# Fitting a helical minibinder to a Roadblock/LAMTOR2 domain

How can a small protein match a surface that is greasy in one place and charged in the next? The target, a Roadblock/LAMTOR2 domain-containing protein from Nitrososphaerota, presents helical methionines, a tyrosine and a glutamate beside a loop bearing two arginines. All structures and binding outcomes here are computed, not measured.

Target sequence: MSLRLDHVGLCNSIISINKNIQSIALINRQGRAVEKVSRPGFTNQFPDYMSEMFFMQCVLQVSMGGDFDEHFGPINYYVSKRDSLTMLTFPMDDHIILVTINKNASPISLARKIVNTINDCQKQSHDA

Starting binder, 64 residues: NEIERKVQNILILIKHRLKMAGDDEEERKRSKKEAKKILEEFLKHNGVSDEEIKKIVKEFQKKL

Backbone model:
């Protein structure tokens, strides 16, 4: 049983799914990363303030998107595809999981596997 | 102007972080201190003078 969601275990499980996953950030409600895992060789090229702003932006995106849950159901994930990389955003109850993948990777198949991994970790925290 | 627009975007993000903190006074204090640092670093990166940074930060803090 996990006393709380096992943040390190979750991030390690996600990065193990596929070699194209470059980095994972577990972000709290205030937009602060409480856990980060990166594939060896991945380097953060941004100043800290830019990363901070980006994480806060992710929280706002999820917050505003959630306003429509009563009509459309809960958000499963967002895909943000840019020229140099693809970002996947997975809202959770108290956190957001932000996953960076290679620009050439297939985001839909990876997103499905990541959702399954998240759900499995949440079941473990309940199933003592 | 472009810098002014980006400062407004930072303000929006910080206000939302403060909203998510609610009544947690320690978190609100931390968020306000961090907001000053984020804005200062952004303005320095964009070549704004120290004198003008002081003015912009002061106005920004009044809006928090």
């Amino acid at each position: 049983m996990s006393l709380r969601l096992d943040h390190v275990g979750l991030c390690n499980s996600i990065i193990s799914i596929n070699k194209n996953i470059q980095s994972i950030a577990l972000i709290n409600r205030q937009g602060r990363a409480v856990e980060k895992v990166s594939r060896p060789g991945f380097t953060n090229q941004f100043p800290d303030y830019m990363s901070e702003m980006f994480f806060m932006q992710c929280v706002l995106q999820v917050s505003m998107g959630g306003d429509f849950d009563e009509h459309f159901g809960p958000i499963n994930y967002y895909v943000s595809k840019r020229d140099s990389l693809t970002m996947l955003t997975f809202p959770m109850d108290d956190h957001i999981i932000l996953v960076t993948i290679n620009k050439n990777a297939s985001p839909i198949s990876l997103a499905r596997k990541i959702v399954n991994t998240i759900n499995d970790c949440q079941k473990q925290s309940h199933d003592a | 102007n472009e810098i002014e627009r980006k400062v407004q975007n930072i303000l929006i993000l910080i206000k939302h972080r403060l909203k998510m903190a609610g009544d947690d006074e320690e978190e609100r204090k931390r968020s306000k201190k961090e907001a000053k640092k984020i804005l200062e670093e952004f303005l320095k990166h964009n070549g704004v003078s120290d004198e003008e940074i002081k003015k912009i930060v002061k106005e920004f803090q009044k809006k928090l």

The binder meets this surface with two helices. Each mutant is made from the best design so far and compared with it. Target residues are marked as such, and all others belong to the binder.

## L13F

Problem: Is L13F worth making?

Solution: Probably not; binding is predicted to fall sharply. Leu13, on helix 1, nestles against target Met53, Met56 and Gln57. With phenylalanine, the binder has no reliable placement, perhaps because the rigid ring is too bulky for this patch.

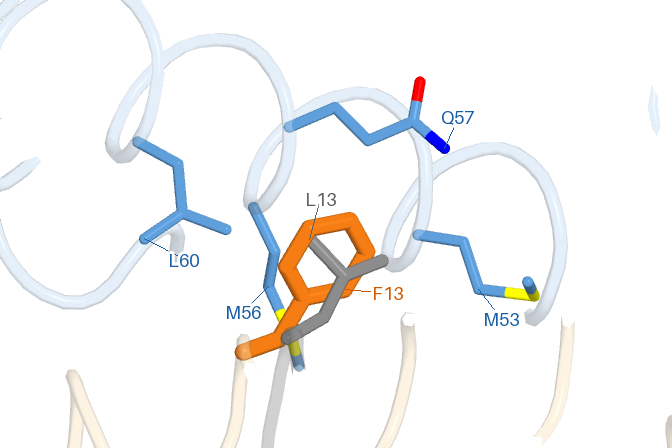
L13F beside target Met53, Met56, Gln57 and Leu60, with the old side chain gray, the new one orange and target residues blue. These views use one predicted model apiece and draw its polar contacts as dashes; the text follows the consensus of the predictions, so the two can differ.

## E27W

Problem: Does E27W compromise binding?

Solution: Yes, predicted binding is badly compromised. Glu27, on helix 2, touches target Gln30 and forms a salt bridge with target Arg32. Tryptophan replaces the negative charge with a large neutral ring, and no convincing complex emerges.

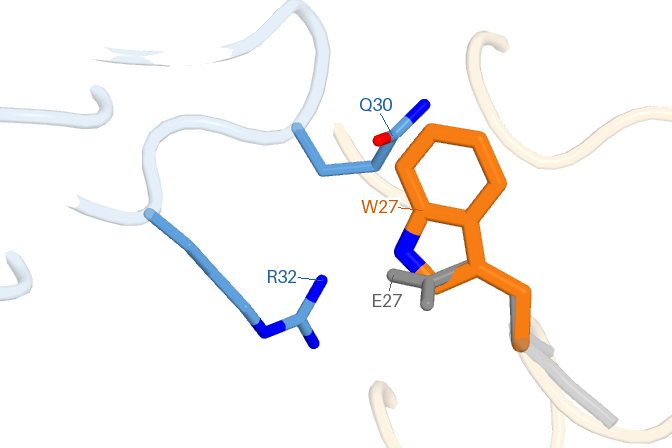
E27W laid onto the earlier design's pose, near target Gln30 and Arg32.

## R17Y

Problem: Is the R17Y mutant a poorer binder than the best design so far?

Solution: Yes, it is predicted to be far poorer. From helix 1, Arg17 hydrogen-bonds to the backbone of target Gln30 and Gly31, lies against target Arg32 and Met56, and pairs with target Glu52. The mutant's position is uncertain; tyrosine probably cannot reproduce arginine's flexible reach and multiple hydrogen bonds.

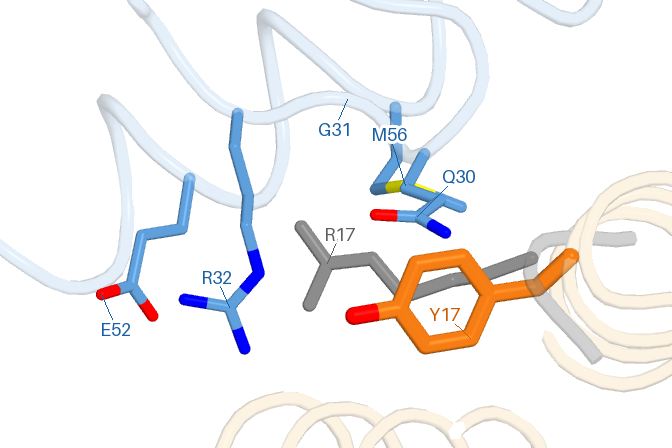
R17Y among target Gln30, Gly31, Arg32, Glu52 and Met56.

## S31A and I38N

Problem: Does the mutant with S31A and I38N gain or lose affinity?

Solution: It loses much of its predicted affinity. On helix 2, Ser31 only grazes target Arg32, while Ile38 rests on target Glu52 and Met53. The mutant finds no dependable fit. Polar asparagine beside a methionine is a plausible cause, but neither swap is tested alone.

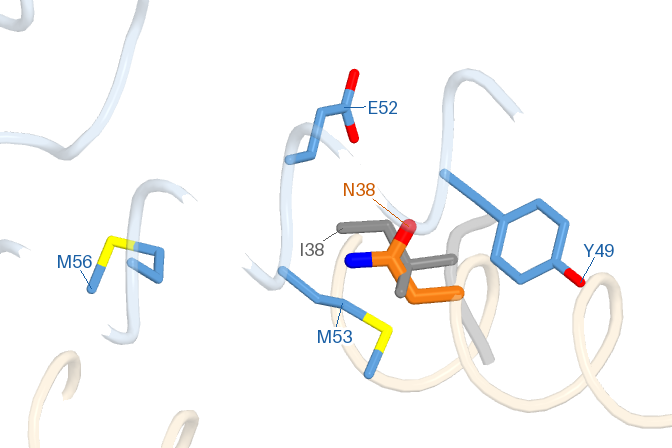
I38N with target Tyr49, Glu52, Met53 and Met56.

## E27D

Problem: How does predicted affinity change with E27D?

Solution: Predicted affinity holds about steady. The shorter aspartate keeps the salt bridge to target Arg32 but lets go of target Gln30, against which binder Met20 now packs. This suggests that charge matters more than length here. The design keeps Glu27.

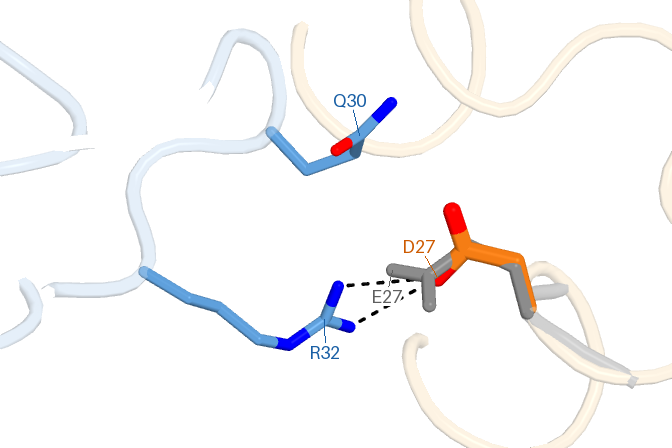
E27D beside target Gln30 and Arg32.

## H45D

Problem: What does H45D do to predicted binding?

Solution: Improvement. His45, on helix 2, leans on target Tyr49. Aspartate keeps that contact and adds a hydrogen bond, although binder Ile38 loses touch with target Glu52. A carboxylate is a good acceptor for a tyrosine hydroxyl, which may explain the gain. H45D is carried forward.

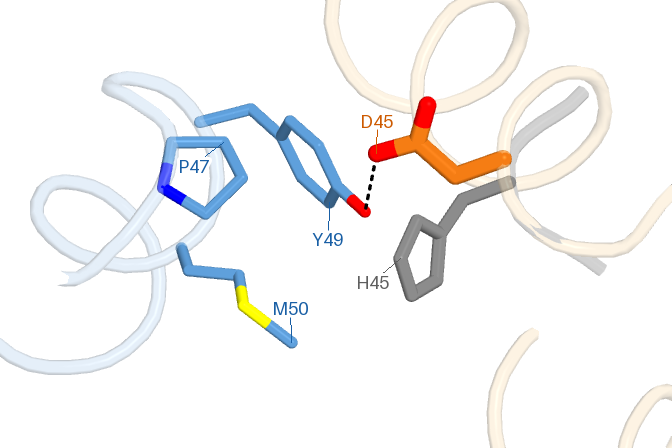
H45D near target Pro47, Tyr49 and Met50.

## R30Y

Problem: Is R30Y a worthwhile swap?

Solution: Probably not; binding is predicted to fall. Binder Arg30, on helix 2, lies against target Arg32 despite their shared positive charge. Tyrosine keeps the contact and removes the repulsion, so the contacts do not explain the decline.

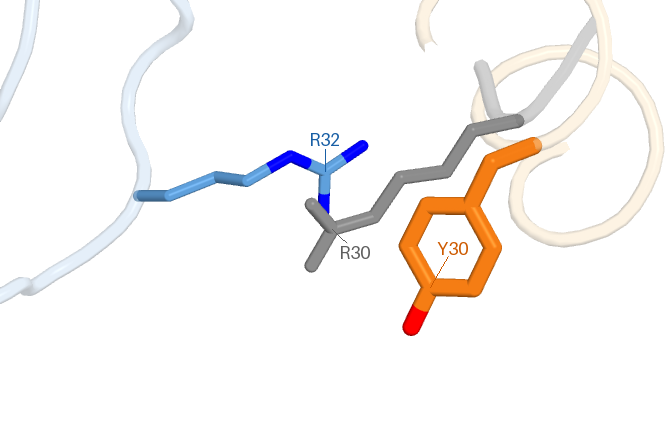
R30Y next to target Arg32.

## I12W and L13P

Problem: Do I12W and L13P together compromise binding?

Solution: Yes, severely, according to the prediction. On helix 1, Ile12 merely brushes target Leu60, whereas Leu13 sits on target Met53, Met56 and Gln57. The mutant cannot be placed with confidence. Proline may disrupt the helix, though its effect cannot be separated from tryptophan's.

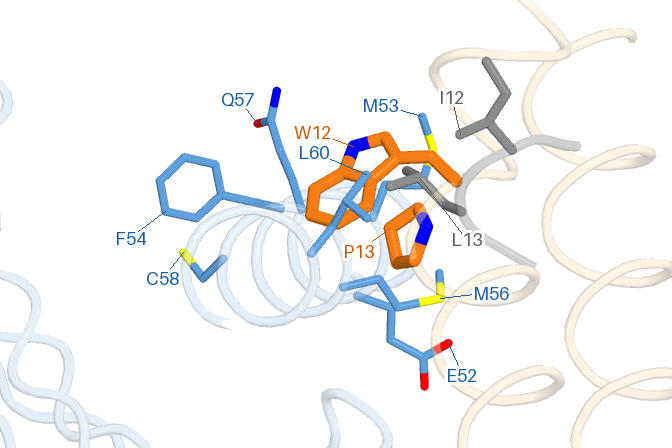
L13P and I12W laid onto the earlier design's pose, near target Met53, Met56, Gln57 and Leu60.

## A21L

Problem: Does A21L make a poorer binder?

Solution: Yes, the mutant is predicted to be poorer. Ala21, on helix 1, hardly reaches target Gln30. Leucine makes fuller contact, but Glu27 stops packing against target Gln30, and binder Arg30 against target Arg32. The added bulk seems to displace its neighbours.

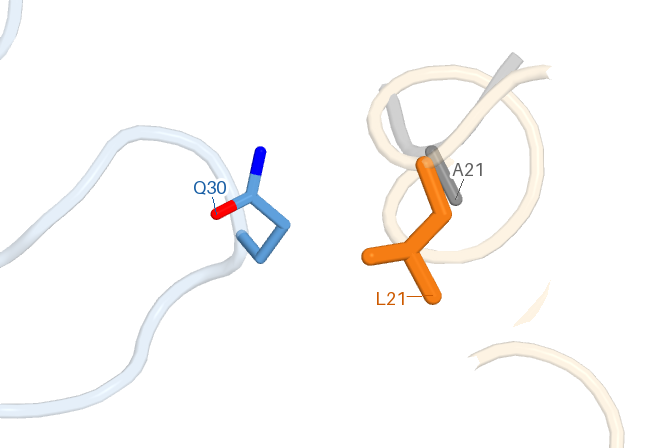
A21L beside target Gln30.

## F42M

Problem: Does the F42M mutant gain or lose affinity?

Solution: Neither; predicted affinity is roughly conserved. Phe42, on helix 2, rests against target Tyr49, and methionine does likewise. Nonpolar contact apparently suffices without an aromatic ring. Phe42 stays.

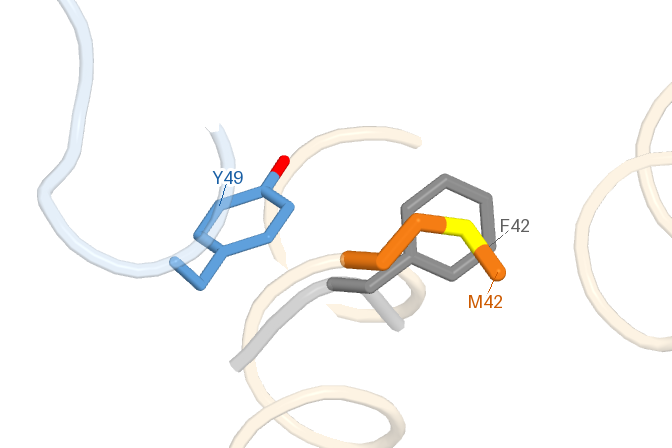
F42M next to target Tyr49.

## E27Y

Problem: In brief, what does E27Y do to predicted binding?

Solution: A steep decline. Tyrosine cannot replace the salt bridge from Glu27 to target Arg32, and the mutant has no trustworthy bound arrangement. As with tryptophan, either lost charge or added bulk could be responsible.

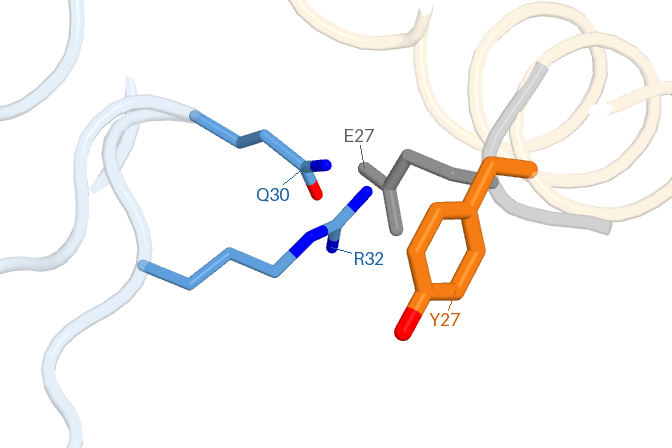
E27Y beside target Gln30 and Arg32.

## M20E and E34D

Problem: How does predicted affinity change with M20E and E34D?

Solution: Predicted affinity rises. On helix 1, Glu20 keeps methionine's contact with target Arg29 and its backbone hydrogen bond to target Gln30, and adds a salt bridge to that arginine. On helix 2, Asp34 pairs with target Arg32 and sits near the like-charged target Glu52, as Glu34 does.

Elsewhere, Arg17 and Ile38 gain packing against target Glu52, while His16 loses its contact with target Val59 and its hydrogen bond to target Ser63. The new salt bridge may help, but neither swap is isolated. Both are carried forward.

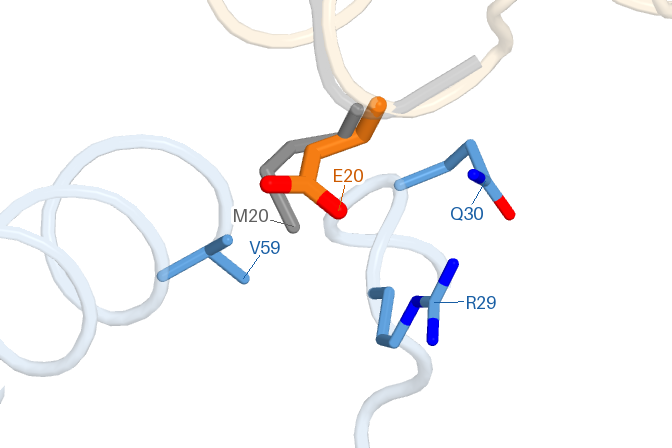
M20E with target Arg29, Gln30 and Val59.

## I10Y and A21L

Problem: Are I10Y and A21L worth making together?

Solution: Probably not; a large drop in binding is predicted. On helix 1, Tyr10 touches target Met53 as isoleucine does, and Leu21 again reaches target Gln30. Phe42 gains contact with target Met53, but Leu13 loses it. Packing also disappears between Arg17 and target Glu52, and between Glu20 and target Arg29. Two larger side chains may unseat the helix, though tyrosine's share is unknown.

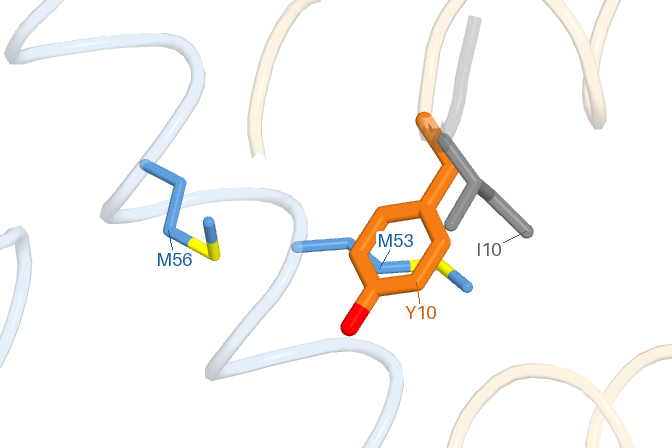
I10Y beside target Met53 and Met56.

## E27Y on the updated design

Problem: With Glu20 and Asp34 in place, does E27Y compromise binding?

Solution: Yes, predicted binding suffers greatly. The swap again removes the glutamate that meets target Gln30 and Arg32, leaving no credible placement. The added acid at position 20 apparently cannot compensate.

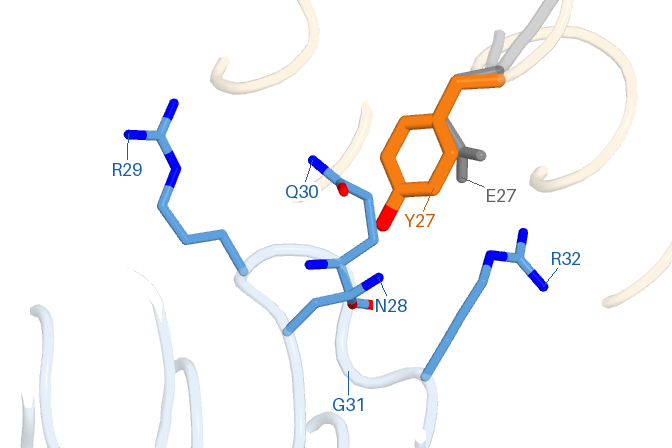
E27Y laid onto the earlier design's pose, alongside target Asn28 through Arg32.

## R17K and E41H

Problem: Is the mutant with R17K and E41H a poorer binder?

Solution: Yes, it is expected to be much poorer. Arg17 hydrogen-bonds to the backbone of target Gln30, and Glu41, on helix 2, lies against target Tyr49. With both swapped, the complex is uncertain. Lysine keeps the charge but lacks arginine's flat, branched tip, which may matter, although His41 could also contribute.

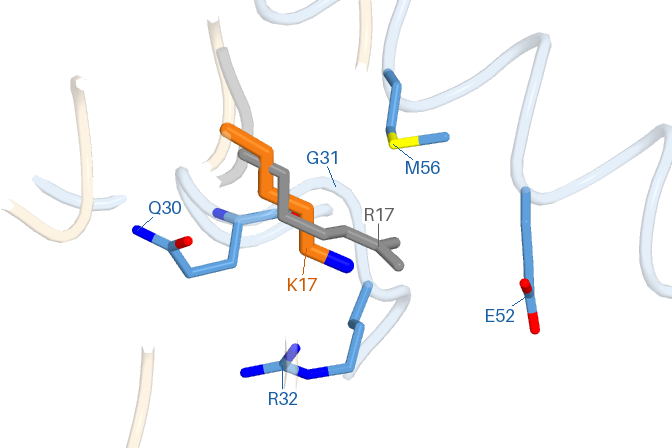
R17K among target Gln30, Gly31, Arg32, Glu52 and Met56.

## R17I

Problem: What happens to predicted affinity with R17I?

Solution: Predicted affinity falls steeply. Isoleucine contacts target Gln30, Met56 and Val59, but gives up arginine's hydrogen bond to the target loop and its salt bridge with target Glu52. Glu20 also loses its packing and hydrogen bond at that loop, and Leu13 leaves target Met53. New contacts from His16 to target Val59 and from Ile38 to target Met56 seem a poor exchange for the polar anchoring.

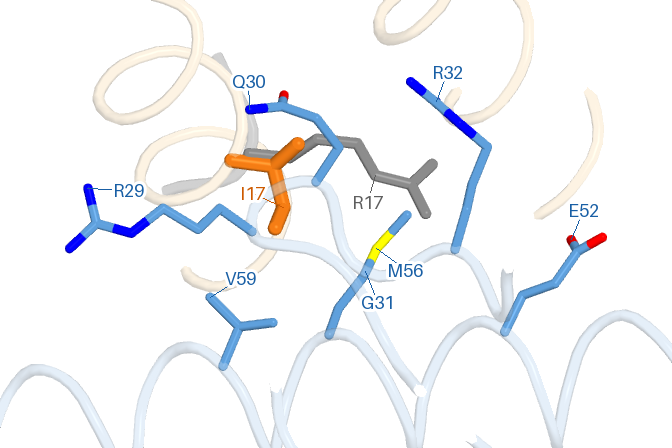
R17I with target Arg29 through Arg32, Glu52, Met56 and Val59.

## E27Q

Problem: In brief, what is the predicted binding consequence of E27Q?

Solution: A large decline. Glutamine is nearly the same size as glutamate but cannot form a salt bridge with target Arg32, and no reliable complex results. Since aspartate is tolerated, negative charge is the likeliest requirement at position 27.

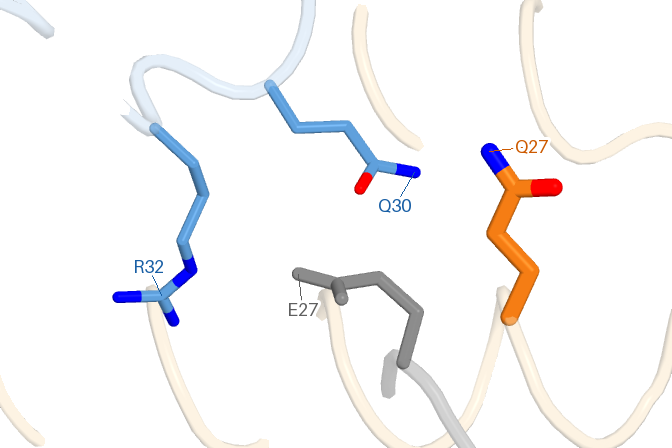
E27Q beside target Gln30 and Arg32.

## K37R

Problem: Does the K37R mutant gain or lose affinity?

Solution: It gains predicted affinity. Lys37, on helix 2, has no consistent target partner, whereas arginine forms a salt bridge with target Glu52, plausibly through its longer reach. Arg17 gives up its own bridge and packing there, suggesting that its value lies more in its other contacts. K37R is carried forward.

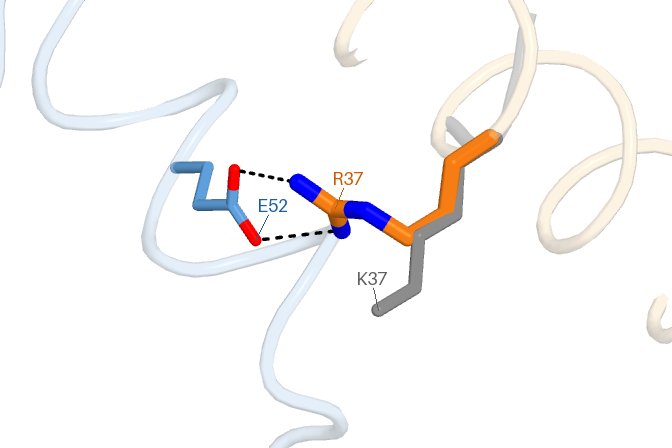
K37R next to target Glu52.

## H16W and E27Y

Problem: Are H16W and E27Y worthwhile as a pair?

Solution: Probably not; binding is predicted to weaken drastically. His16, on helix 1, rests on target Leu60, while Glu27 pairs with target Arg32. The mutant has no well-defined placement. E27Y alone is very damaging in earlier designs, so this says little about Trp16, and neither swap is kept.

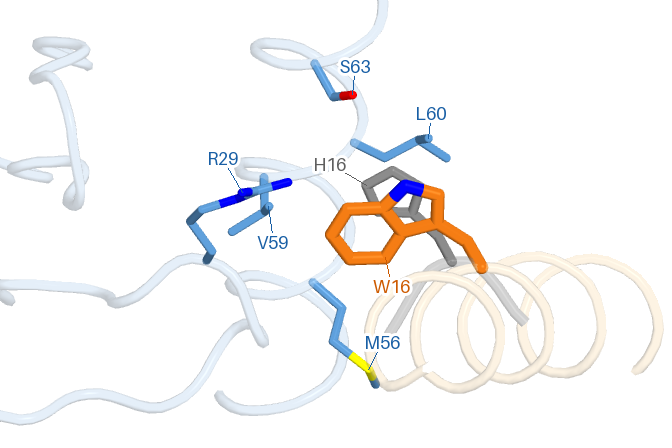
H16W near target Arg29, Met56, Val59, Leu60 and Ser63.

## The resulting design

The best design overall carries M20E, E34D, K37R and H45D. It is predicted to bind far better than the starting binder, and its interface is modelled with confidence.

Final sequence: NEIERKVQNILILIKHRLKEAGDDEEERKRSKKDAKRILEEFLKDNGVSDEEIKKIVKEFQKKL

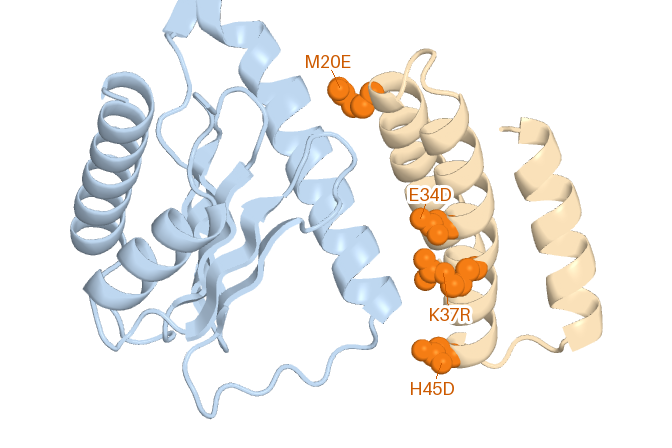
The whole final complex, with the target pale blue, the binder pale orange and the side chains that differ from the start as orange spheres.

## What this target wants from a binder

At the target's arginine-bearing loop, the predictions favor acids. Position 27 takes glutamate or aspartate to pair with target Arg32, and Asp34 supplies a second partner. Glu20 lies against target Arg29, although their salt bridge is absent from the final model. Arginine is favored at 17, where it links the backbone of target Gln30 to target Met56.

Along the target's helical surface, the predictions favor aliphatic side chains of moderate size, with Ile10, Leu13, Ile14 and Ile38 covering target Met53 and Met56. Arginine at 37 complements target Glu52. Target Tyr49 is suited by a hydrogen-bond acceptor, aspartate, at 45 and by phenylalanine or methionine at 42.

The predictions argue against neutral residues at 27, replacing Arg17, phenylalanine at 13, leucine at 21 and tyrosine at 30. Proline at 13, tyrosine at 10 and asparagine at 38 also deserve caution, though each appears only alongside a second swap.